A phenylalanine just inside the N-terminus of a Streptomyces thioesterase lies at the centre of the site considered here, among strands, an acidic loop and nearby helices. This enzyme is the target, and the binder is a nanobody. All structures and outcomes below come from a structural model, so they are plausible predictions that no experiment has checked.

Target sequence: MTFFTFECPIRWSDMDANGHVNNAVYARYLEETRVNMFADLVPSDPQERLRQNFVVSEQTMKFLQPLVYRTEPVAIVARVTGMKAVSFSLECEIQDDQATYLKASTLMAAYDSTQGRVRRLTAAERDSLSRFTECRDSLAA

Starting nanobody: QVQLQESGGGLVQAGGSLRLSCAASGSSYLRIVIGWYRQAPGKQREFVAISLAIRPYVAGSVKGRFTISRDNAKNTVYLQMNSLEPEDTAVYYCNVQRGRNQYWGQGTQVTVSA

Structure prediction before any mutation:
């Protein structure tokens, strides 16, 4: 089982008037995680990037404990929990050695922005995503 | 650079217990994801257990028998192995995951005799 790990900075400006990270900001932390997780899949050609895009179809966030500003980054761990022909699922946790602050499930769709439609995952995309999945069947047996 | 040192392997009879330790050091030490893999002769390396910061994940084949724990003050992770079976015989490797990269220890031999 392999996780992607991301050390996410907390910005002073992420705090809301109540002195905690604003709930909406967590979605940005999850996005930063995905951008770094899939950096090896981003085409260098801008037109090809539009054809080989990903979009969020669904995202569920469970807010477990408030996060406050500090200079040390918070950890975000991500794994692929499902993969289909045109989509894959991620589970993410935002945590440190004190607490789990958020758990999230995200459904991503492979998307062709030039045609405005869902597309199939490429072989390279499936190969890269499979690095972060559970070992199939050996764990169940 | 992360430096990993495993200890606690050895020979044990079936039904016995062992406790493995992995001490981690170095300027790039990460406490986020650390755990254990094993490799039996002639087989591929397989997942055993991993500790997220405070959450454990344990392979189904060893669930209920093996427990992973951390001591962050000592930068050490432990694998408690109970009810050992001959099929648990393998070299056990400490593993640290950072970003997209993995770092491995040298391994410690565990041998379970019938």
């Amino acid at each position: 089982m392999t996780f992607f790990t991301f050390e996410c900075p907390i910005r002073w400006s992420d705090m809301d008037a109540n002195g905690h990270v604003n709930n909406a900001v967590y979605a940005r932390y999850l996005e930063e995680t995905r951008v770094n997780m899939f950096a090896d899949l981003v085409p260098s050609d801008p037109q090809e990037r539009l054809r080989q895009n990903f979009v969020v179809s669904e995202q569920t966030m469970k807010f477990l404990q408030p996060l406050v500003y500090r200079t040390e980054p918070v950890a975000i761990v991500a794994r692929v929990t499902g993969m289909k022909a045109v989509s894959f699922s991620l589970e993410c946790e935002i945590q440190d050695d004190q607490a789990t602050y958020l758990k999230a499930s995200t459904l991503m769709a492979a998307y062709d922005s030039t045609q405005g439609r869902v597309r199939r995952l490429t072989a390279a995309e499936r190969d890269s995503l499979s690095r972060f999945t559970e070992c199939r069947d050996s764990l169940a047996a | 650079q992360v430096q990993l040192q495993e200890s606690g392997g050895g020979l044990v009879q079936a039904g016995g217990s062992l406790r493995l330790s992995c001490a981690a050091s170095g300027s790039s030490y990460l406490r986020i994801v650390i755990g254990w893999y094993r490799q039996a002769p002639g087989k591929q390396r397989e997942f055993v257990a991993i500790s997220l910061a405070i959450r454990p994940y344990v392979a189904g084949s060893v669930k209920g028998r093996f427990t992973i724990s951390r001591d962050n003050a000592k930068n050490t992770v432990y694998l408690q192995m109970n009810s050992l079976e001959p099929e648990d015989t393998a070299v056990y490797y400490c593993n640290v995951q950072r970003g997209r990269n993995q770092y491995w220890g040298q391994g410690t031999q565990v041998t379970v005799s019938a």

Numbering runs sequentially along each chain and follows no antibody scheme. The target's phenylalanine, Phe3, is surrounded by the binder's Val33, Ile50, Leu52 and Tyr57. CDR2 also reaches the target's Glu93 to Ala99 stretch, while CDR3 hydrogen-bonds along its N-terminal backbone. Each step changes the baseline, meaning the best design so far, and is compared with it.

The first step is Leu30→Ile in CDR1, where the leucine has no lasting contact with the target. The change is predicted to be harmless, and the baseline stays. Isoleucine finds no steady partner either, which probably explains the indifference.

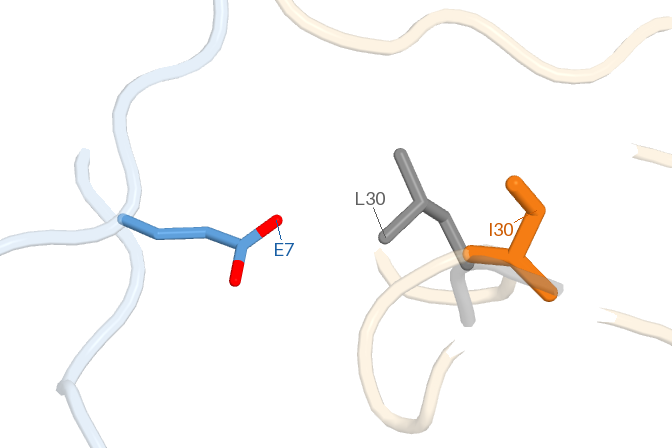
Leu30→Ile near target Glu7, with the old side chain gray, the new one orange and the target blue. Each close-up shows one of several predicted models, with close polar atoms joined by dashes; the description keeps to bonds found in a majority of the models.

Next comes Arg31→Tyr, replacing a CDR1 arginine that forms a salt bridge with target Asp97. The modelled interface improves, and Tyr31 enters the baseline. It rests against the target's Glu7, Pro73 and Ala75, hydrogen-bonds to the Pro73 backbone, and bonds to Thr5 through its own backbone. Binder Tyr57 also gains a hydrogen bond to target Glu93. A ring that both packs and bonds seems worth more here than the charge pair.

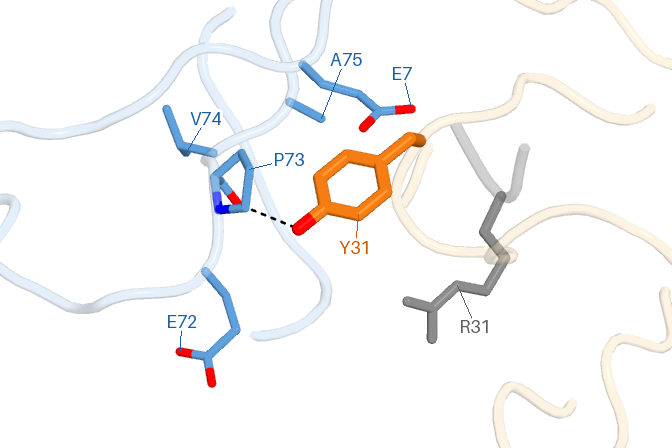
Arg31→Tyr among target Glu7, Pro73 and Ala75, with the old binder laid onto the new pose.

Tyr31→Ser removes that ring, while Arg98→Phe replaces a CDR3 arginine salt-bridged to target Glu7. Predicted binding is about the same, so neither is kept. Ser31 touches and hydrogen-bonds to Glu7, whereas Phe98 only grazes the target. The new bond may offset some of the losses.

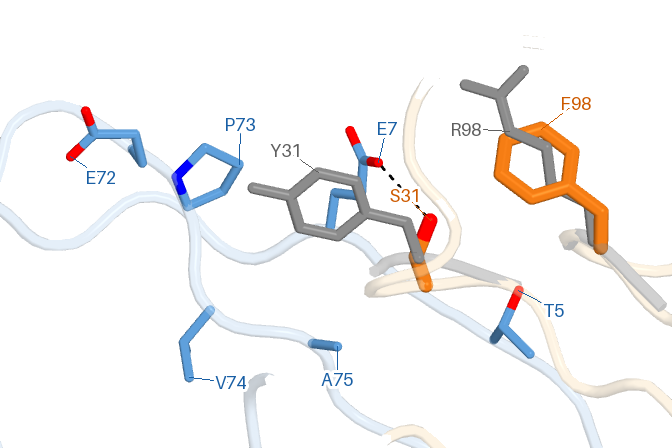
Tyr31→Ser and Arg98→Phe beside target Thr5, Glu7 and Pro73.

In CDR2, Leu52→Asp is paired with Tyr57→Asn. The leucine lies against target Phe3, Val77 and Gln95; the tyrosine covers Met1 and Phe3 and bonds to Glu93. The modelled interface deteriorates sharply, and the pair is dropped. The binder can no longer be placed reliably, so new contacts are unknown, but small polar groups are probably poor cover for this hydrophobic patch.

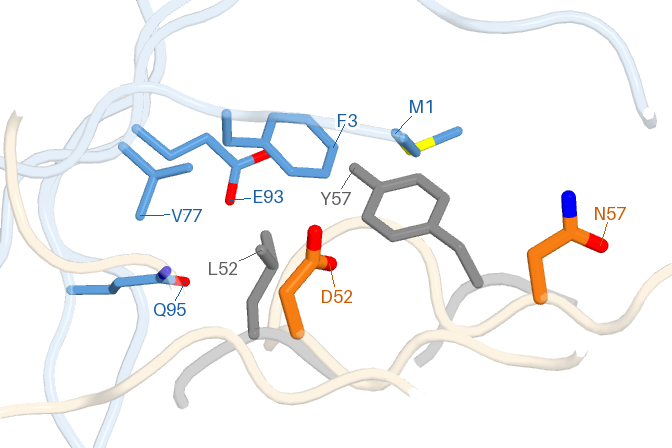
Leu52→Asp and Tyr57→Asn with target Met1, Phe3 and Val77.

Leu52→Asp with Tyr57→Val alters the same two neighbours of target Phe3. This is predicted to weaken binding greatly, leaving the baseline in place. Again no trustworthy pose emerges. Burying the aspartate's charge is a shared suspect, although both steps also remove the aromatic ring.

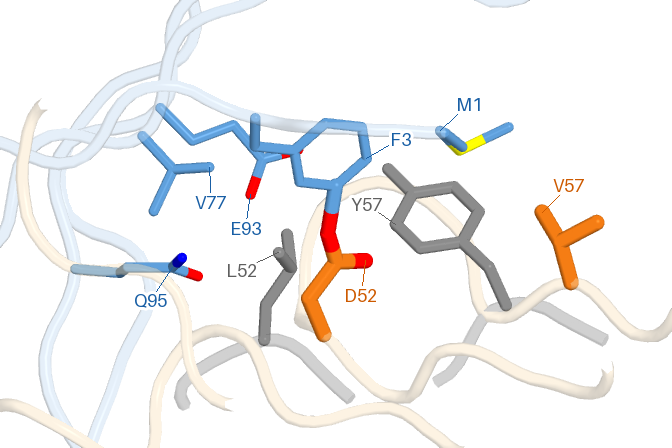
Leu52→Asp and Tyr57→Val with target Phe3, Val77 and Glu93.

Tyr31→Trp enlarges the ring beside target Pro73, and Arg100→Gln replaces a CDR3 residue that contacts target Phe4 and Phe132 and pairs with Asp40. Together they are predicted to be harmful and are discarded. Trp31 keeps the packing but loses the hydrogen bonds; Gln100 still meets both phenylalanines but gives up the salt bridge. Either polar loss could be responsible.

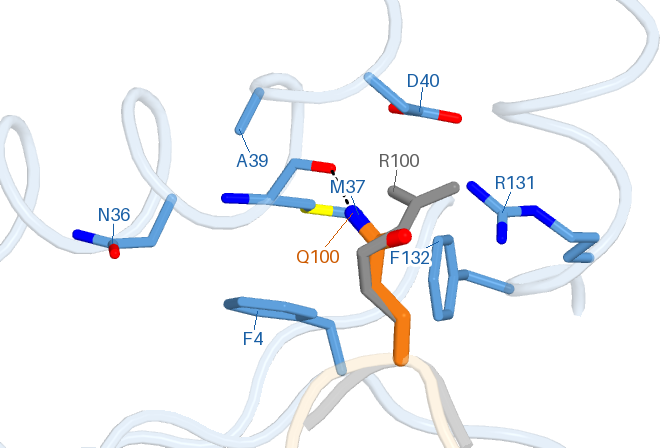
Arg100→Gln among target Phe4, Asp40 and Phe132.

The next step combines Val33→Tyr, at a contact with target Phe3 and Thr5, and Ile54→Gln, at a contact with target Asp97 and Ala99. The modelled interface deteriorates markedly, so the baseline holds. Gln54 bonds to the target loop's backbone, while Tyr33 leaves Phe3 and lies against Thr5, Ala75 and Val77. Neighbouring CDR1 contacts rearrange, suggesting that the larger ring displaces that loop.

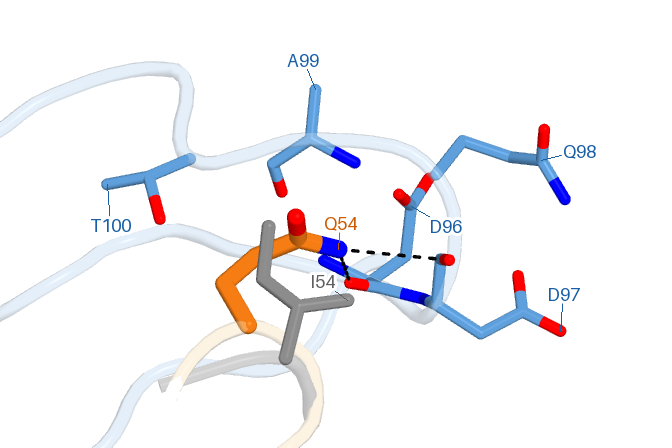
Ile54→Gln beside target Asp96, Asp97 and Ala99.

Arg98→His alone changes the binder's salt-bridge partner for target Glu7. The prediction hardly moves, and arginine stays. Histidine only brushes target Thr5 and Glu7, so the bridge appears to contribute little, as is common for charge pairs near water.

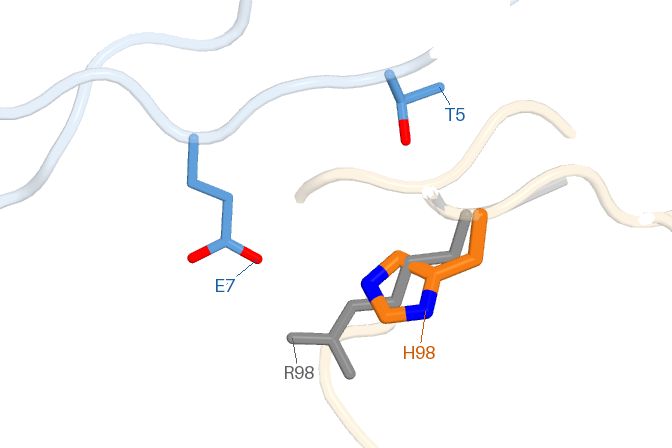
Arg98→His near target Thr5 and Glu7.

Leu52→Phe enlarges a contact with target Phe3 and Val77, while Gly99→Ser adds a side chain where the binder's backbone bonds to target Thr5. The pair is predicted to weaken binding and is set aside. Ser99 preserves those bonds, but Phe52 exchanges Phe3 for Ala75, and binder Tyr57 loses its bond to Glu93. Extra bulk at either position may disturb the fit.

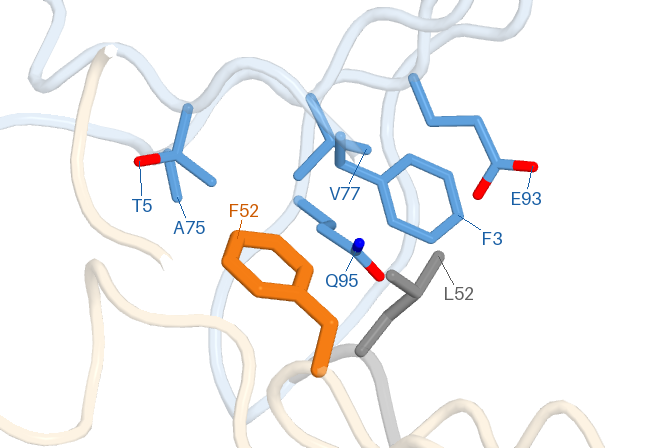
Leu52→Phe among target Phe3, Ala75, Val77 and Gln95.

Leu30→Ser and Ile54→Asn replace two residues that touch target Asp97 in the current baseline, the isoleucine also meeting Ala99. The predicted effect is neutral, and neither is adopted. Ser30 makes scant contact, while Asn54 bonds to target Thr100 and the backbone of Asp96 and Ala99. Contacts lost at binder positions 31, 52 and 55 may cancel these gains.

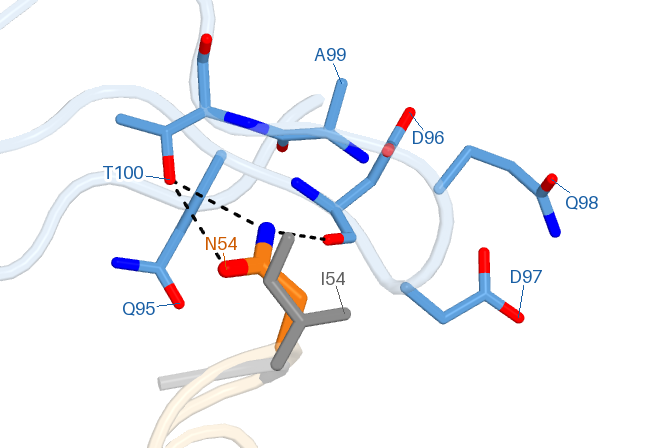
Ile54→Asn with target Asp96, Ala99 and Thr100.

Ile54→Gln, on that same loop, now comes with Arg55→Ser. The arginine pairs with target Glu93 but also sits near the positive Lys103. This combination is predicted to be helpful, and both changes join the baseline. Gln54 bonds to the backbone of target Asp96 and Asp97, and the binder's backbone at 53 and 54 bonds to Gln95. Ser55 scarcely reaches Glu93, and binder Tyr31 sheds some contacts. The new hydrogen bonds, relief of repulsion, or both could explain the gain.

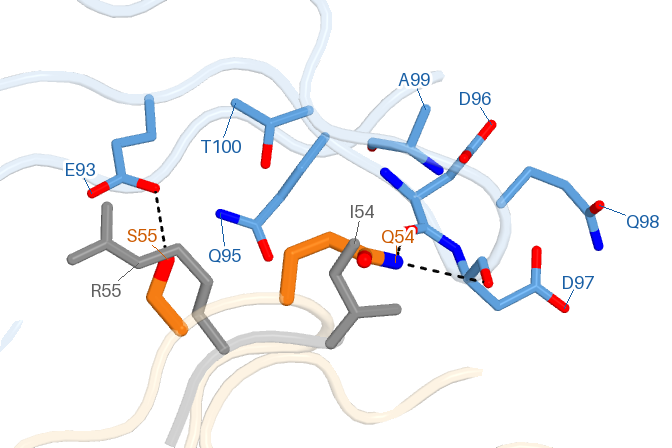
Ile54→Gln and Arg55→Ser along target Glu93, Gln95, Asp96 and Asp97.

Leu30→Met changes a residue that is again without a steady partner, and Tyr57→Phe removes the hydroxyl bonded to target Glu93. The modelled interface is essentially level, so the baseline is retained. Met30 remains unengaged, and Phe57 still covers target Met1 and Phe3. The ring apparently matters more than its hydroxyl.

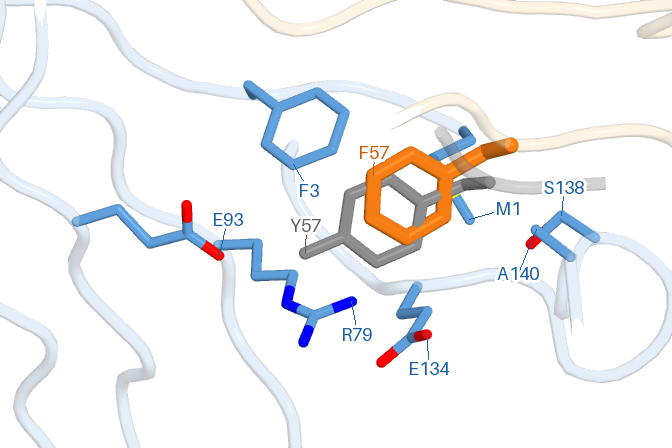
Tyr57→Phe beside target Met1, Phe3 and Glu93.

Val33→Trp alters the contact with target Phe3 and Thr5, and Gln54→Arg replaces the amide bonded to the acidic loop. Predicted binding falls steeply, and both are rejected. With no dependable pose, contacts cannot explain the result, though crowding at position 33 would agree with the earlier tyrosine variant.

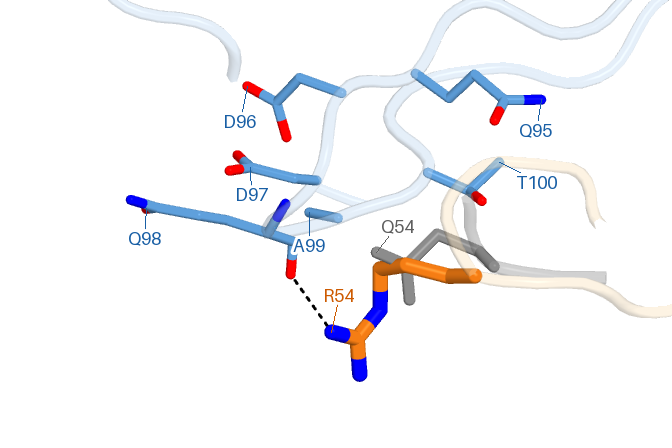
Gln54→Arg near target Gln95, Asp96 and Asp97.

Ser55→Asn lengthens a residue at the edge of target Glu93, alongside Arg98→Gln at the salt bridge to Glu7. The changes are predicted to be harmless but are not carried forward. Asn55 bonds to target Glu93 and Thr100, binder Tyr31 regains contacts, and Gln98 merely skims target Thr5. Gains and losses seem to balance.

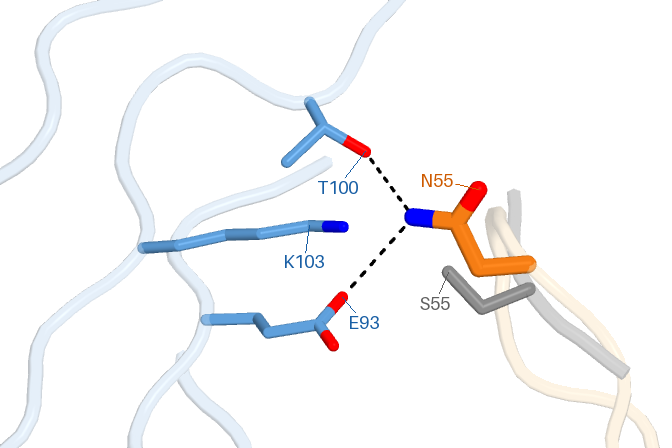
Ser55→Asn with target Glu93, Thr100 and Lys103.

Gly99→Tyr places a ring where the binder meets target Thr5 through backbone alone. The modelled interface deteriorates severely, so glycine stays. The contacts do not readily explain this: Tyr99 keeps the backbone bonds and adds contacts with target Phe6 and Asn36, although binder Arg100 loses a bond to Arg131. The loop may need glycine's small size or conformational freedom.

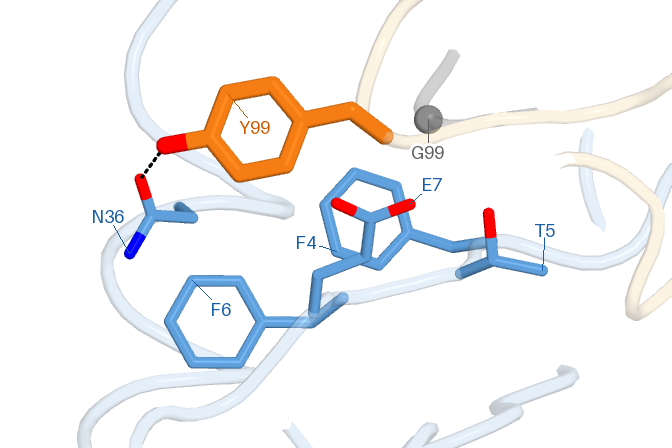
Gly99→Tyr among target Thr5, Phe6 and Asn36.

Ala53→Ile and Ser55→Thr add branched side chains to CDR2, where the alanine's backbone bonds to target Gln95 and the serine hardly meets Glu93. The pair is predicted to strengthen binding and becomes the baseline. Ile53 keeps the backbone bond and lies along target Gln95, Asp96 and Asp97, while Thr55 hydrogen-bonds to Glu93. Both may help, since even polar target residues offer carbon surfaces for packing.

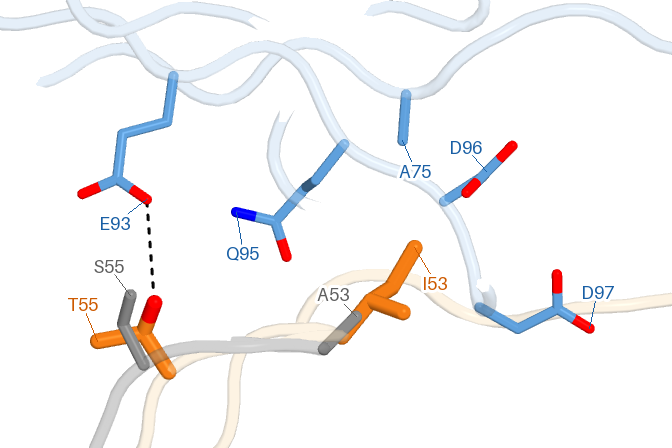
Ala53→Ile and Ser55→Thr beside target Glu93, Gln95, Asp96 and Asp97.

Tyr57→Glu replaces the ring over target Met1 and Phe3, and Val58→Tyr changes a neighbour with no stable contact. This step is predicted to be very harmful and is abandoned. Glu57 forms a salt bridge with target Arg79, while Tyr58 engages nothing. As in the other steps that remove this ring, uncovering the hydrophobic patch is a likely cost.

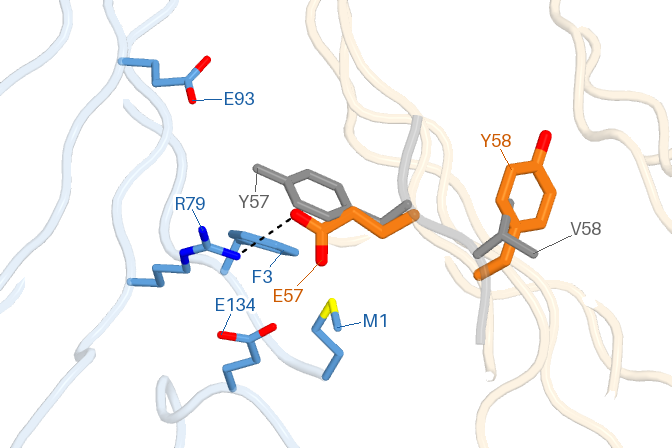
Tyr57→Glu and Val58→Tyr with target Met1, Phe3 and Arg79.

Thr55→Asp changes the hydrogen-bond partner of target Glu93, and Gln97→Arg replaces a CDR3 amide bonded to the backbone of target Met1 and Phe3. Binding is predicted to weaken greatly, and the baseline stands. Asp55 bonds to target Gln95 but brings negative charge close to Glu93. Arg97 still touches target Thr2 but loses the backbone bonds. Repulsion and lost bonding probably both contribute.

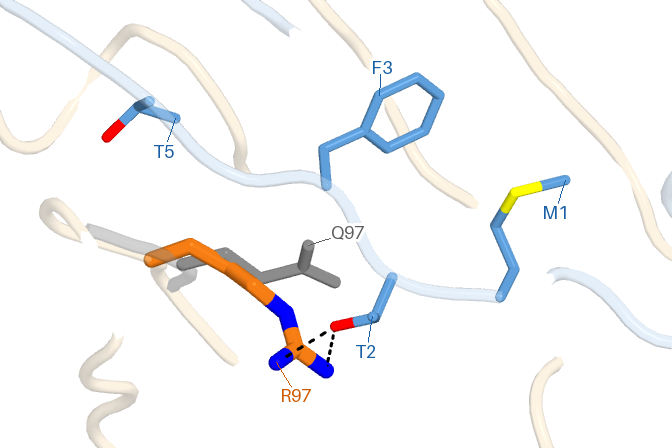
Gln97→Arg beside target Met1, Thr2 and Phe3.

The best design overall carries Arg31→Tyr, Ala53→Ile, Ile54→Gln and Arg55→Thr. Its interface is modelled with confidence and is predicted to be far better than the starting one.

Final nanobody: QVQLQESGGGLVQAGGSLRLSCAASGSSYLYIVIGWYRQAPGKQREFVAISLIQTPYVAGSVKGRFTISRDNAKNTVYLQMNSLEPEDTAVYYCNVQRGRNQYWGQGTQVTVSA

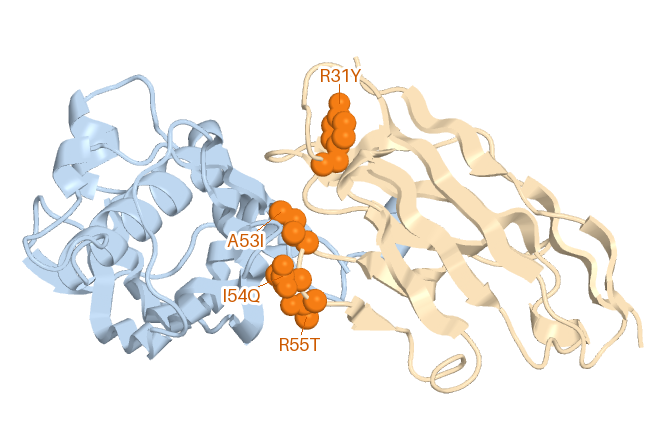
The final complex, with the target pale blue, the binder pale orange and side chains that differ from the start as orange spheres.

The predictions favor a binder that encloses the target's Met1 and Phe3, using modest hydrophobic side chains at 33, 50 and 52, Phe47 from the framework, and an aromatic ring at 57. In CDR3 they favor keeping Gln97 and Gly99 for bonds to the target's backbone, and Arg100 to reach target Phe4, Asp40 and Phe132. Against the acidic stretch, they prefer branched packing at 53, an amide at 54 and a small, neutral hydrogen-bonding residue at 55. Tyrosine at 31 is helpful when introduced, although it is not among the final design's steady contacts, and positions 30 and 98 tolerate every replacement tried.

The clearest thing to avoid is a large ring at binder position 99. Paired changes, where blame is less certain, also argue against bulk at 33, charge or extra bulk at 52, an acid at 55, loss of the ring at 57, and loss of the polar bonds made by 97 and 100.